# Mutating a nanobody against ribosomal protein uL29

The target was large ribosomal subunit protein uL29 from Candidatus Jorgensenbacteria.

Target sequence: MKKNEFKEFKSKPLAELERAIADLEEKGAVLKLDVASGKIKSLKELRAVRKSIAQINTLITQKSAIARQDK

Starting nanobody, numbered sequentially along the chain: QVQLQESGGGLVQAGGSLRLSCATSTHTFSSRSMAWFRQAPGKEREFVAVLFRTGGVTDYANSVKNRFTISRDNAKNTVYLQMNSLKPEDTAVYYCAAIRRGGYPYDVSGVDNWGQGTQVTVSS

The two are predicted to dock like this:
């Protein structure tokens, strides 16, 4: 995802990050159908979605680790 | 039973802004991806914008990217399309659409329910 978008995600609460993951997984499933039907443009977009999921999962891991240290 | 009611269309000069609203039932709003489509005279209905079902992800047609913004207000069960920097090419009937669960939102094949449409006319 773009640098400005990622900066906004860093500040989001954990629940919003999890909702974003759910939506990105749905978008990825839709794009996989495009790729399977031969729509080459959707492959680039699918790769971008997968990268965003990985980036947000990293944020979720970091936020969860911080929350545990406070207990 | 899904009911979609668009409003906010009208006549606007090029470069102007307009906000469309789509009132939905609570059930639809909490469980469905929502989209805007448009149909210009003599053309097929085309994708404009989608807000995926939990509201964390949006997507746009290239022709409206960076000018249009889709959003929702959960308290009002309303989806919005903010349209800025309008061009004569944006002239169309705009339709609110509820996307079938797991449905493809980028063309009409994934749409379960349509609103009646609201006319947007952009004059030069």

All structures were computed, and so was every judgement of whether a mutation strengthened, weakened or maintained binding; nothing was measured.

## CDR2 and its neighbours

The first candidate carried Phe52→Ile/Thr54→Leu/Val57→Leu, all in the binder's CDR2. Phe52 had rested on the target's Asp23, Glu26 and Lys27, Thr54 had hydrogen-bonded to Asp23 and the Arg19 backbone, and Val57 had lain against Asp23 and Leu24. The combination was predicted to be deleterious, and the starting design remained the baseline. No reliable binding mode emerged, so there were no new contacts to inspect. Reshaping so much of the loop may have spoiled its fit around Asp23.

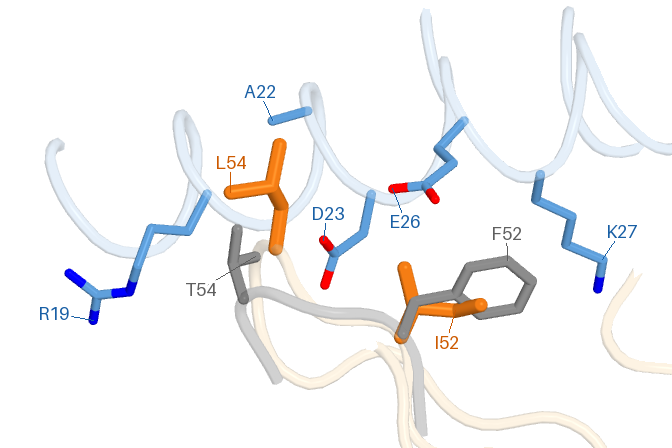
Thr54→Leu and Phe52→Ile on the earlier pose near target Arg19, Asp23, Glu26 and Lys27, with old side chains gray, new ones orange and target residues blue. Each close-up shows one of several predicted models, with close polar atoms joined by dashes; only those that persist from model to model count as bonds in the text.

Next came Phe52→Glu/Asp59→Tyr/Gly103→His. Besides replacing the ring at 52, this changed an aspartate that formed a salt bridge with target Lys27 while sitting near Glu45, and a CDR3 glycine that grazed target Val30. It underperformed in silico and could not be placed with confidence. Plausibly, the new glutamate was repelled by the target's Asp23 and Glu26, while tyrosine could not keep the salt bridge.

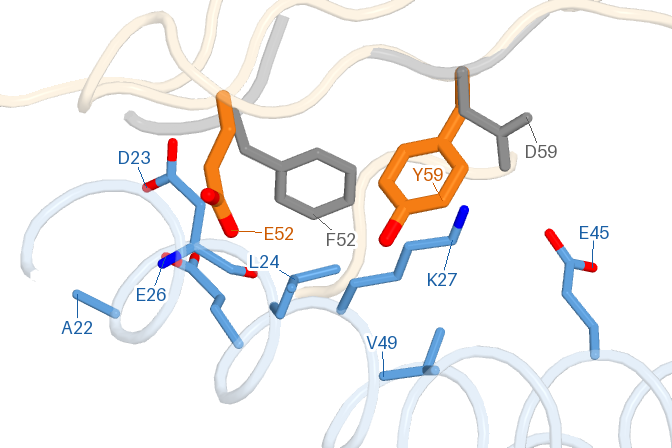
Asp59→Tyr and Phe52→Glu on the earlier pose, with target Asp23, Glu26, Lys27 and Glu45.

Ser33→Gln/Phe52→Leu/Gly103→Val combined a change at the ring with larger side chains at CDR1's Ser33, which only skimmed target Glu26, and at Gly103 beside Val30. This was predicted to be deleterious, with an uncertain pose. Lost packing or added crowding could each have been responsible.

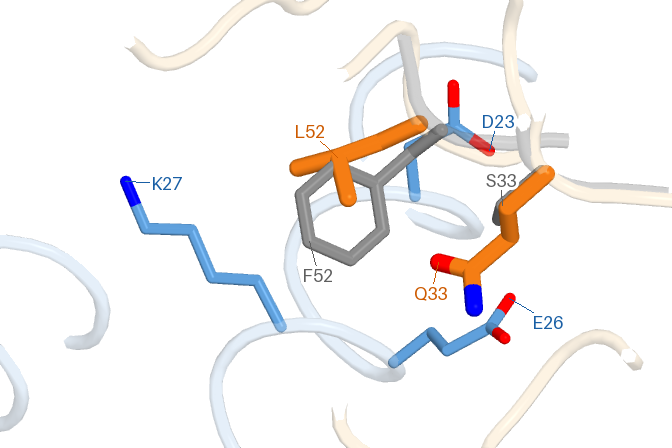
Phe52→Leu and Ser33→Gln on the earlier pose, beside target Asp23, Glu26 and Lys27.

## CDR3 and CDR1 near Glu26, Val30 and Asp34

Tyr104→Arg changed a CDR3 residue that leaned on the target's Val30 and Asp34 and hydrogen-bonded to the latter. The candidate underperformed the baseline in silico. Arginine can pair with aspartate, but the model gave no trustworthy pose to show such a bridge. In this design, a flexible, charged chain may have been a poor substitute for the ring's contact with Val30.

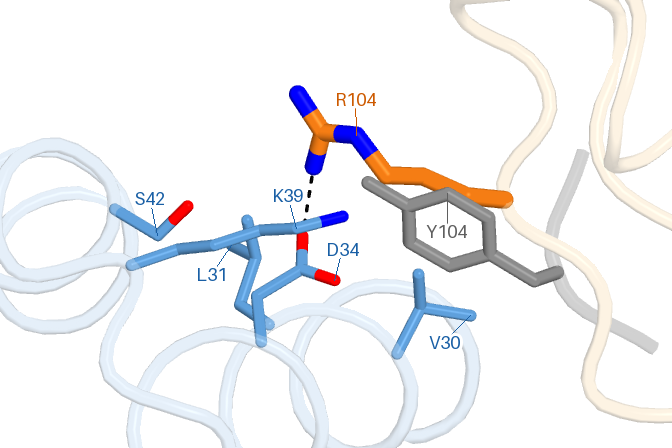
Tyr104→Arg with target Val30, Leu31, Asp34 and Lys39.

Ser33→His put a ring where the binder's small serine had just reached target Glu26. It was predicted to be deleterious, and the complex was no longer modelled convincingly. Because this was a single mutation, it suggested that a position with little target contact could still be short of room.

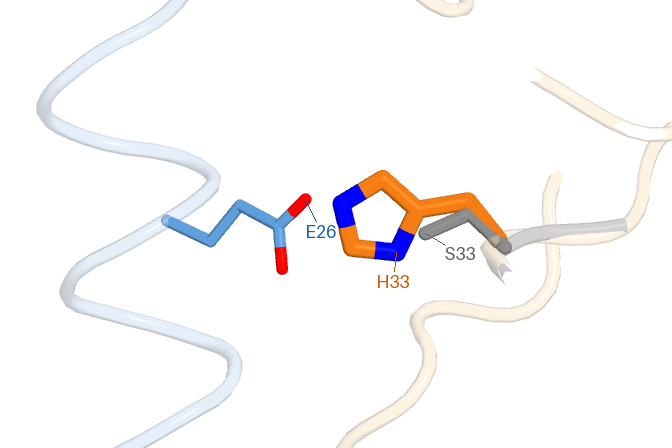
Ser33→His on the earlier pose, next to target Glu26.

The following candidate was Thr28→Ile/Gly103→Ser/Tyr104→Ser. Thr28 in CDR1 had no consistent contact with the target, Gly103 brushed Val30, and Tyr104 engaged Val30 and Asp34. In silico the set underperformed, leaving no dependable pose. Losing the tyrosine's contacts or the glycine's backbone freedom might have mattered, but the effects could not be separated.

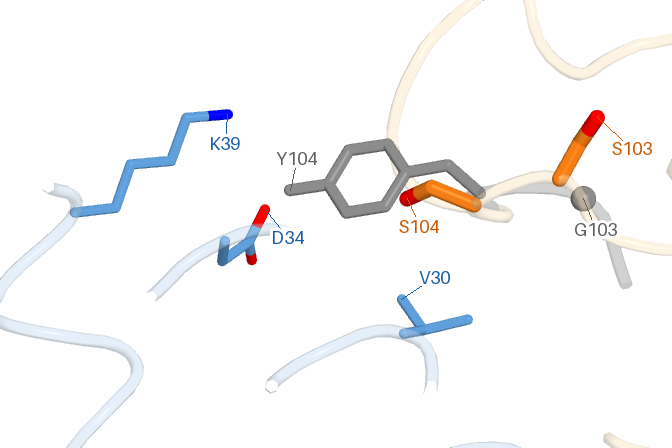
Tyr104→Ser and Gly103→Ser on the earlier pose, near target Val30, Asp34 and Lys39.

## The site formed by Asp23, Glu26 and Lys27

Phe52→Leu was then tried alone, exchanging the binder's ring over target Asp23, Glu26 and Lys27 for a smaller, branched hydrophobe. The mutation was predicted to be deleterious, and the binder's placement became uncertain. Hydrophobicity alone was apparently not enough. Charged side chains have nonpolar stems, and a broad, flat ring probably covered these better than leucine could.

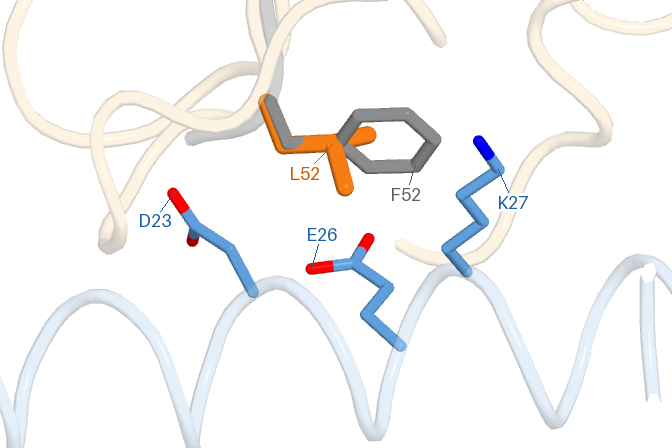
Phe52→Leu on the earlier pose, facing target Asp23, Glu26 and Lys27.

In Phe52→Leu/Arg53→Lys/Gly102→Phe, the same substitution was joined by changes to Arg53, the binder's salt-bridge partner for target Glu26, and Gly102, which lightly touched that glutamate. The candidate underperformed in silico, without a credible binding mode. Leu52 had already been unfavorable alone, so this said little about whether lysine could stand in for arginine.

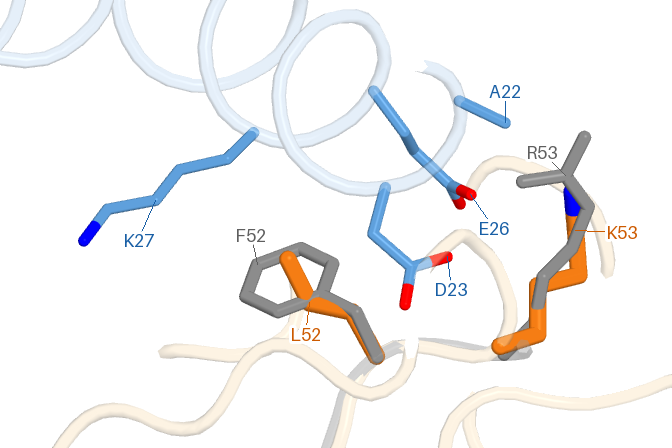
Phe52→Leu and Arg53→Lys on the earlier pose, with target Ala22, Asp23, Glu26 and Lys27.

Phe52→Asn/Arg53→Asn/Tyr104→Gln placed neutral amides at the ring over target Lys27, the salt bridge to Glu26 and the tyrosine on Val30 and Asp34. A deleterious effect was predicted, and no pose could be trusted. Amides can form hydrogen bonds, but they probably replaced neither the aromatic surface nor the positive charge.

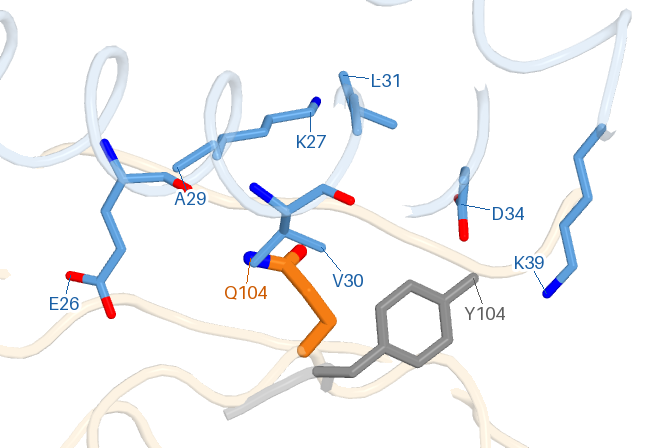
Tyr104→Gln on the earlier pose, near target Val30, Leu31, Asp34 and Lys39.

Phe52→Met/Gly103→Asp/Tyr104→Gln again altered the ring over target Asp23, Glu26 and Lys27, along with the CDR3 pair beside Val30. It underperformed in silico and did not settle into a convincing complex. Flexible methionine may have been a poor mimic of a rigid ring, though the CDR3 mutations could also have contributed. The starting design was still the baseline.

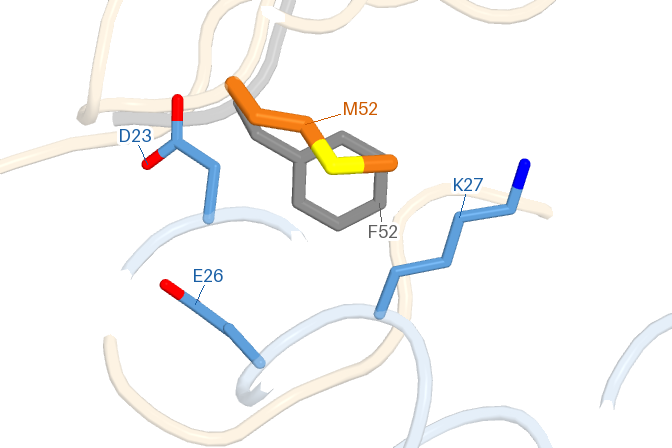
Phe52→Met on the earlier pose, against target Asp23, Glu26 and Lys27.

## The CDR2 turn on the target helix

Val57→Ile added one carbon to a binder residue that sat against target Asp23 and Leu24 and hydrogen-bonded to Asp23 through its backbone. It was predicted to be beneficial and became the baseline. Ile57 kept the same partners, so no new contact explained the gain. Isoleucine shares valine's beta branching and may simply have filled the space beside Leu24 more snugly.

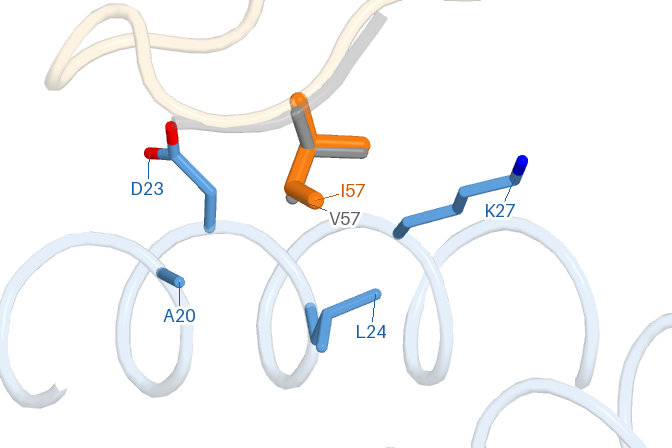
Val57→Ile among target Ala20, Asp23, Leu24 and Lys27.

On that background, Thr54→Phe replaced the threonine that packed on target Arg19 and Asp23 and hydrogen-bonded to both. The prediction was neutral, and the mutation was not kept. Phe54 lost the threonine's side-chain hydrogen bonds but retained the backbone bond to Asp23 and extended its packing to Ala22. Binder Arg53 also settled against Glu26. The extra packing seemed to offset the lost polar contacts.

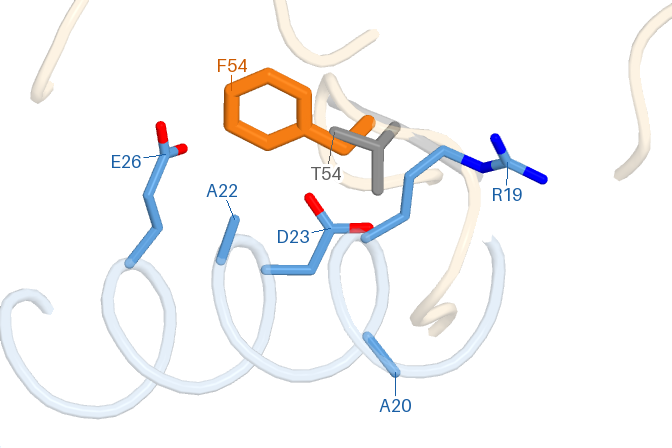
Thr54→Phe with target Arg19, Ala22, Asp23 and Glu26.

Gly55→Asp/Gly56→His/Ile57→Asn changed consecutive binder residues whose backbones all hydrogen-bonded to target Asp23, with Ile57 also covering Leu24. This candidate underperformed by a wide margin in silico and had no reliable pose. Asp55 may have brought a negative charge too near Asp23, and Asn57 offered Leu24 a polar partner. Replacing both glycines could also have distorted the turn.

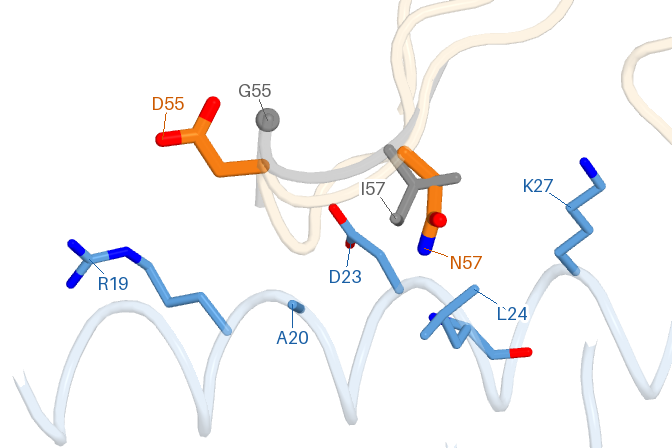
Ile57→Asn and Gly55→Asp on the earlier pose, near target Arg19, Asp23 and Leu24.

## The aromatic positions near Val30

Tyr104→Trp enlarged the binder's ring on target Val30 and Asp34 and removed the hydroxyl available to bond with Asp34. It was predicted to be deleterious relative to the Ile57 baseline. With the pose in doubt, the cause was unclear, but the bulkier indole may not have fitted there.

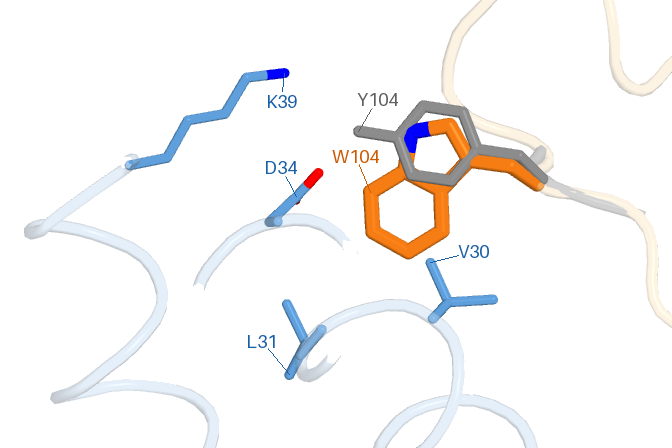
Tyr104→Trp on the earlier pose, beside target Val30, Leu31, Asp34 and Lys39.

Phe52→Trp enlarged the other ring, the one lying on target Asp23, Glu26 and Lys27. This candidate outperformed the baseline in silico and replaced it. Trp52 kept those contacts and reached Val30, a further turn along the helix. Elsewhere, binder Asp59 was no longer close to the like-charged Glu45, Tyr104 lost its hydrogen bond to Asp34, and Pro105 eased off Val30. The wider ring probably covered the helix better, taking over some of CDR3's role.

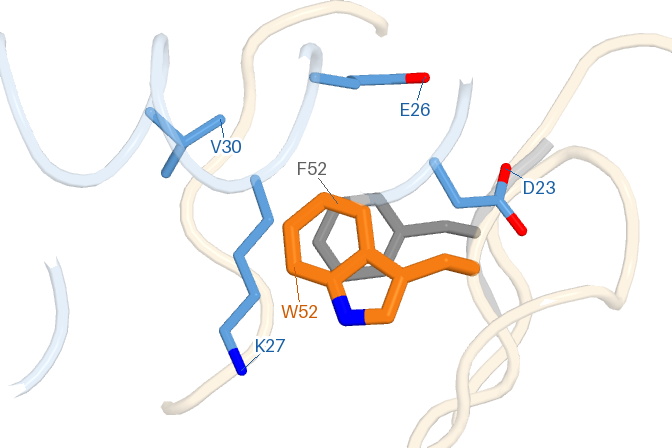
Phe52→Trp with target Asp23, Glu26, Lys27 and Val30.

## The two ends of the interface

With Trp52 and Ile57 in place, the next candidate was Thr54→Gln/Gly56→Ser/Tyr104→Ser. Thr54 had bonded to target Arg19 and Asp23, Gly56 had offered only a backbone bond to Asp23, and Tyr104 still lay on Val30 and Asp34. The set was predicted to be beneficial, and all three mutations were carried forward.

Gln54 gave up threonine's side-chain bonds and packed on Arg19, Ala22 and Asp23. Ser56 hydrogen-bonded to Glu16 and nestled against Arg19 and Ala20. Both kept their backbone bonds to Asp23, and binder Arg53 gained one, although Asp59 was again near Glu45. Ser104 only grazed Val30. A broader CDR2 footprint may have made the tyrosine dispensable, but no single mutation could be credited.

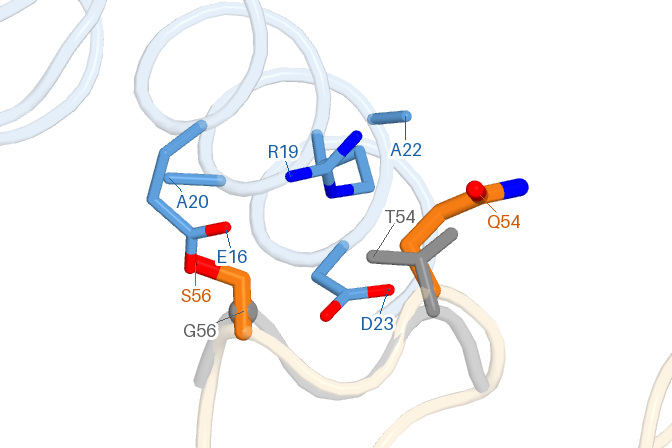
Thr54→Gln and Gly56→Ser with target Glu16, Arg19, Ala20, Ala22 and Asp23.

Ser33→Pro/Gln54→Thr/Pro105→Arg restored threonine where glutamine had covered target Arg19, Ala22 and Asp23, and changed residues in slight contact with Glu26 and Val30, respectively. It was predicted to be strongly deleterious. Thr54 recovered its old hydrogen bonds and Arg105 formed a salt bridge with target Glu45, while Pro33 still only skimmed Glu26. However, the binder lost the Arg53 bridge to Glu26 and the Ser56 bond to Glu16. Moving prolines into and out of the loops may have shifted their backbones, at a cost the new bridge could not repay.

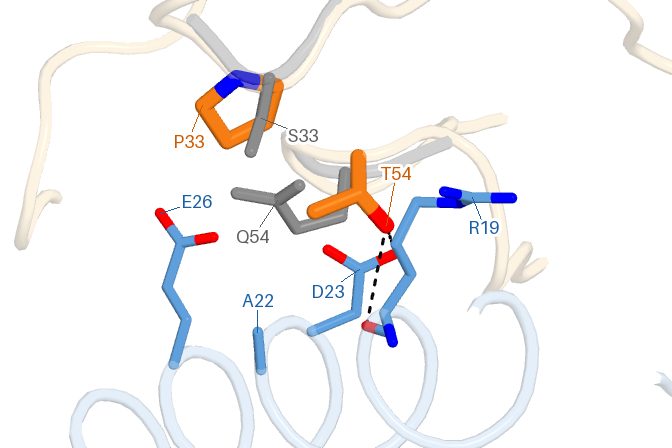
Gln54→Thr and Ser33→Pro with target Arg19, Ala22, Asp23 and Glu26.

Ser33→Thr added a methyl group to the binder's serine at the fringe of target Glu26. It was predicted to be neutral, and the baseline was retained. Thr33 made the same faint contact, so the position seemed to accept a small increase in size, unlike the jump to histidine. Binder Ser56 lost its bond to Glu16, which suggested that this bond was not essential.

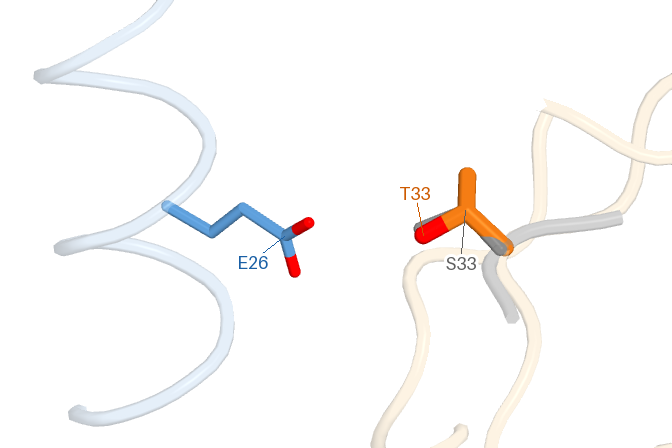
Ser33→Thr next to target Glu26.

## What the target wants from a binder

The best design carried Phe52→Trp/Thr54→Gln/Gly56→Ser/Val57→Ile/Tyr104→Ser. It far outperformed the starting nanobody in silico, and its interface was modelled with confidence.

Final sequence: QVQLQESGGGLVQAGGSLRLSCATSTHTFSSRSMAWFRQAPGKEREFVAVLWRQGSITDYANSVKNRFTISRDNAKNTVYLQMNSLKPEDTAVYYCAAIRRGGSPYDVSGVDNWGQGTQVTVSS

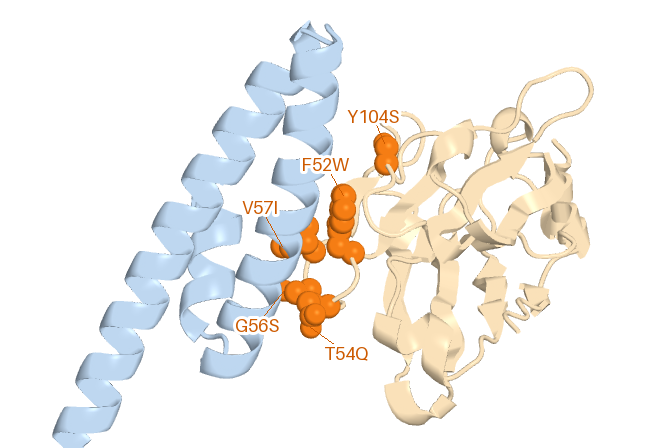
The final complex, with the target pale blue, the binder pale orange and the side chains that differ from the start as orange spheres.

The predictions favored a CDR2 loop fitted to the target helix from Glu16 to Val30, with the backbone of binder residues 53 to 57 hydrogen-bonding to Asp23. Position 52 preferred a large aromatic, with tryptophan best, and position 57 a beta-branched hydrophobe, with isoleucine resting on Ala20 and Leu24. Position 54 accepted varied side chains lying along Arg19 and Asp23, and position 56 accommodated a small serine. Arg53 and Asp59 supplied charges complementary to target Glu26 and Lys27, and Gly55 stayed in the turn, though none of these was tested alone.

The predictions argued against smaller, nonaromatic residues at 52, histidine at 33, and arginine or tryptophan in place of Tyr104, although serine there was tolerated alongside the remodelled CDR2. They also disfavored rewriting positions 55 to 57 together with larger or polar residues, and a combination that gained a peripheral salt bridge while losing the one to Glu26.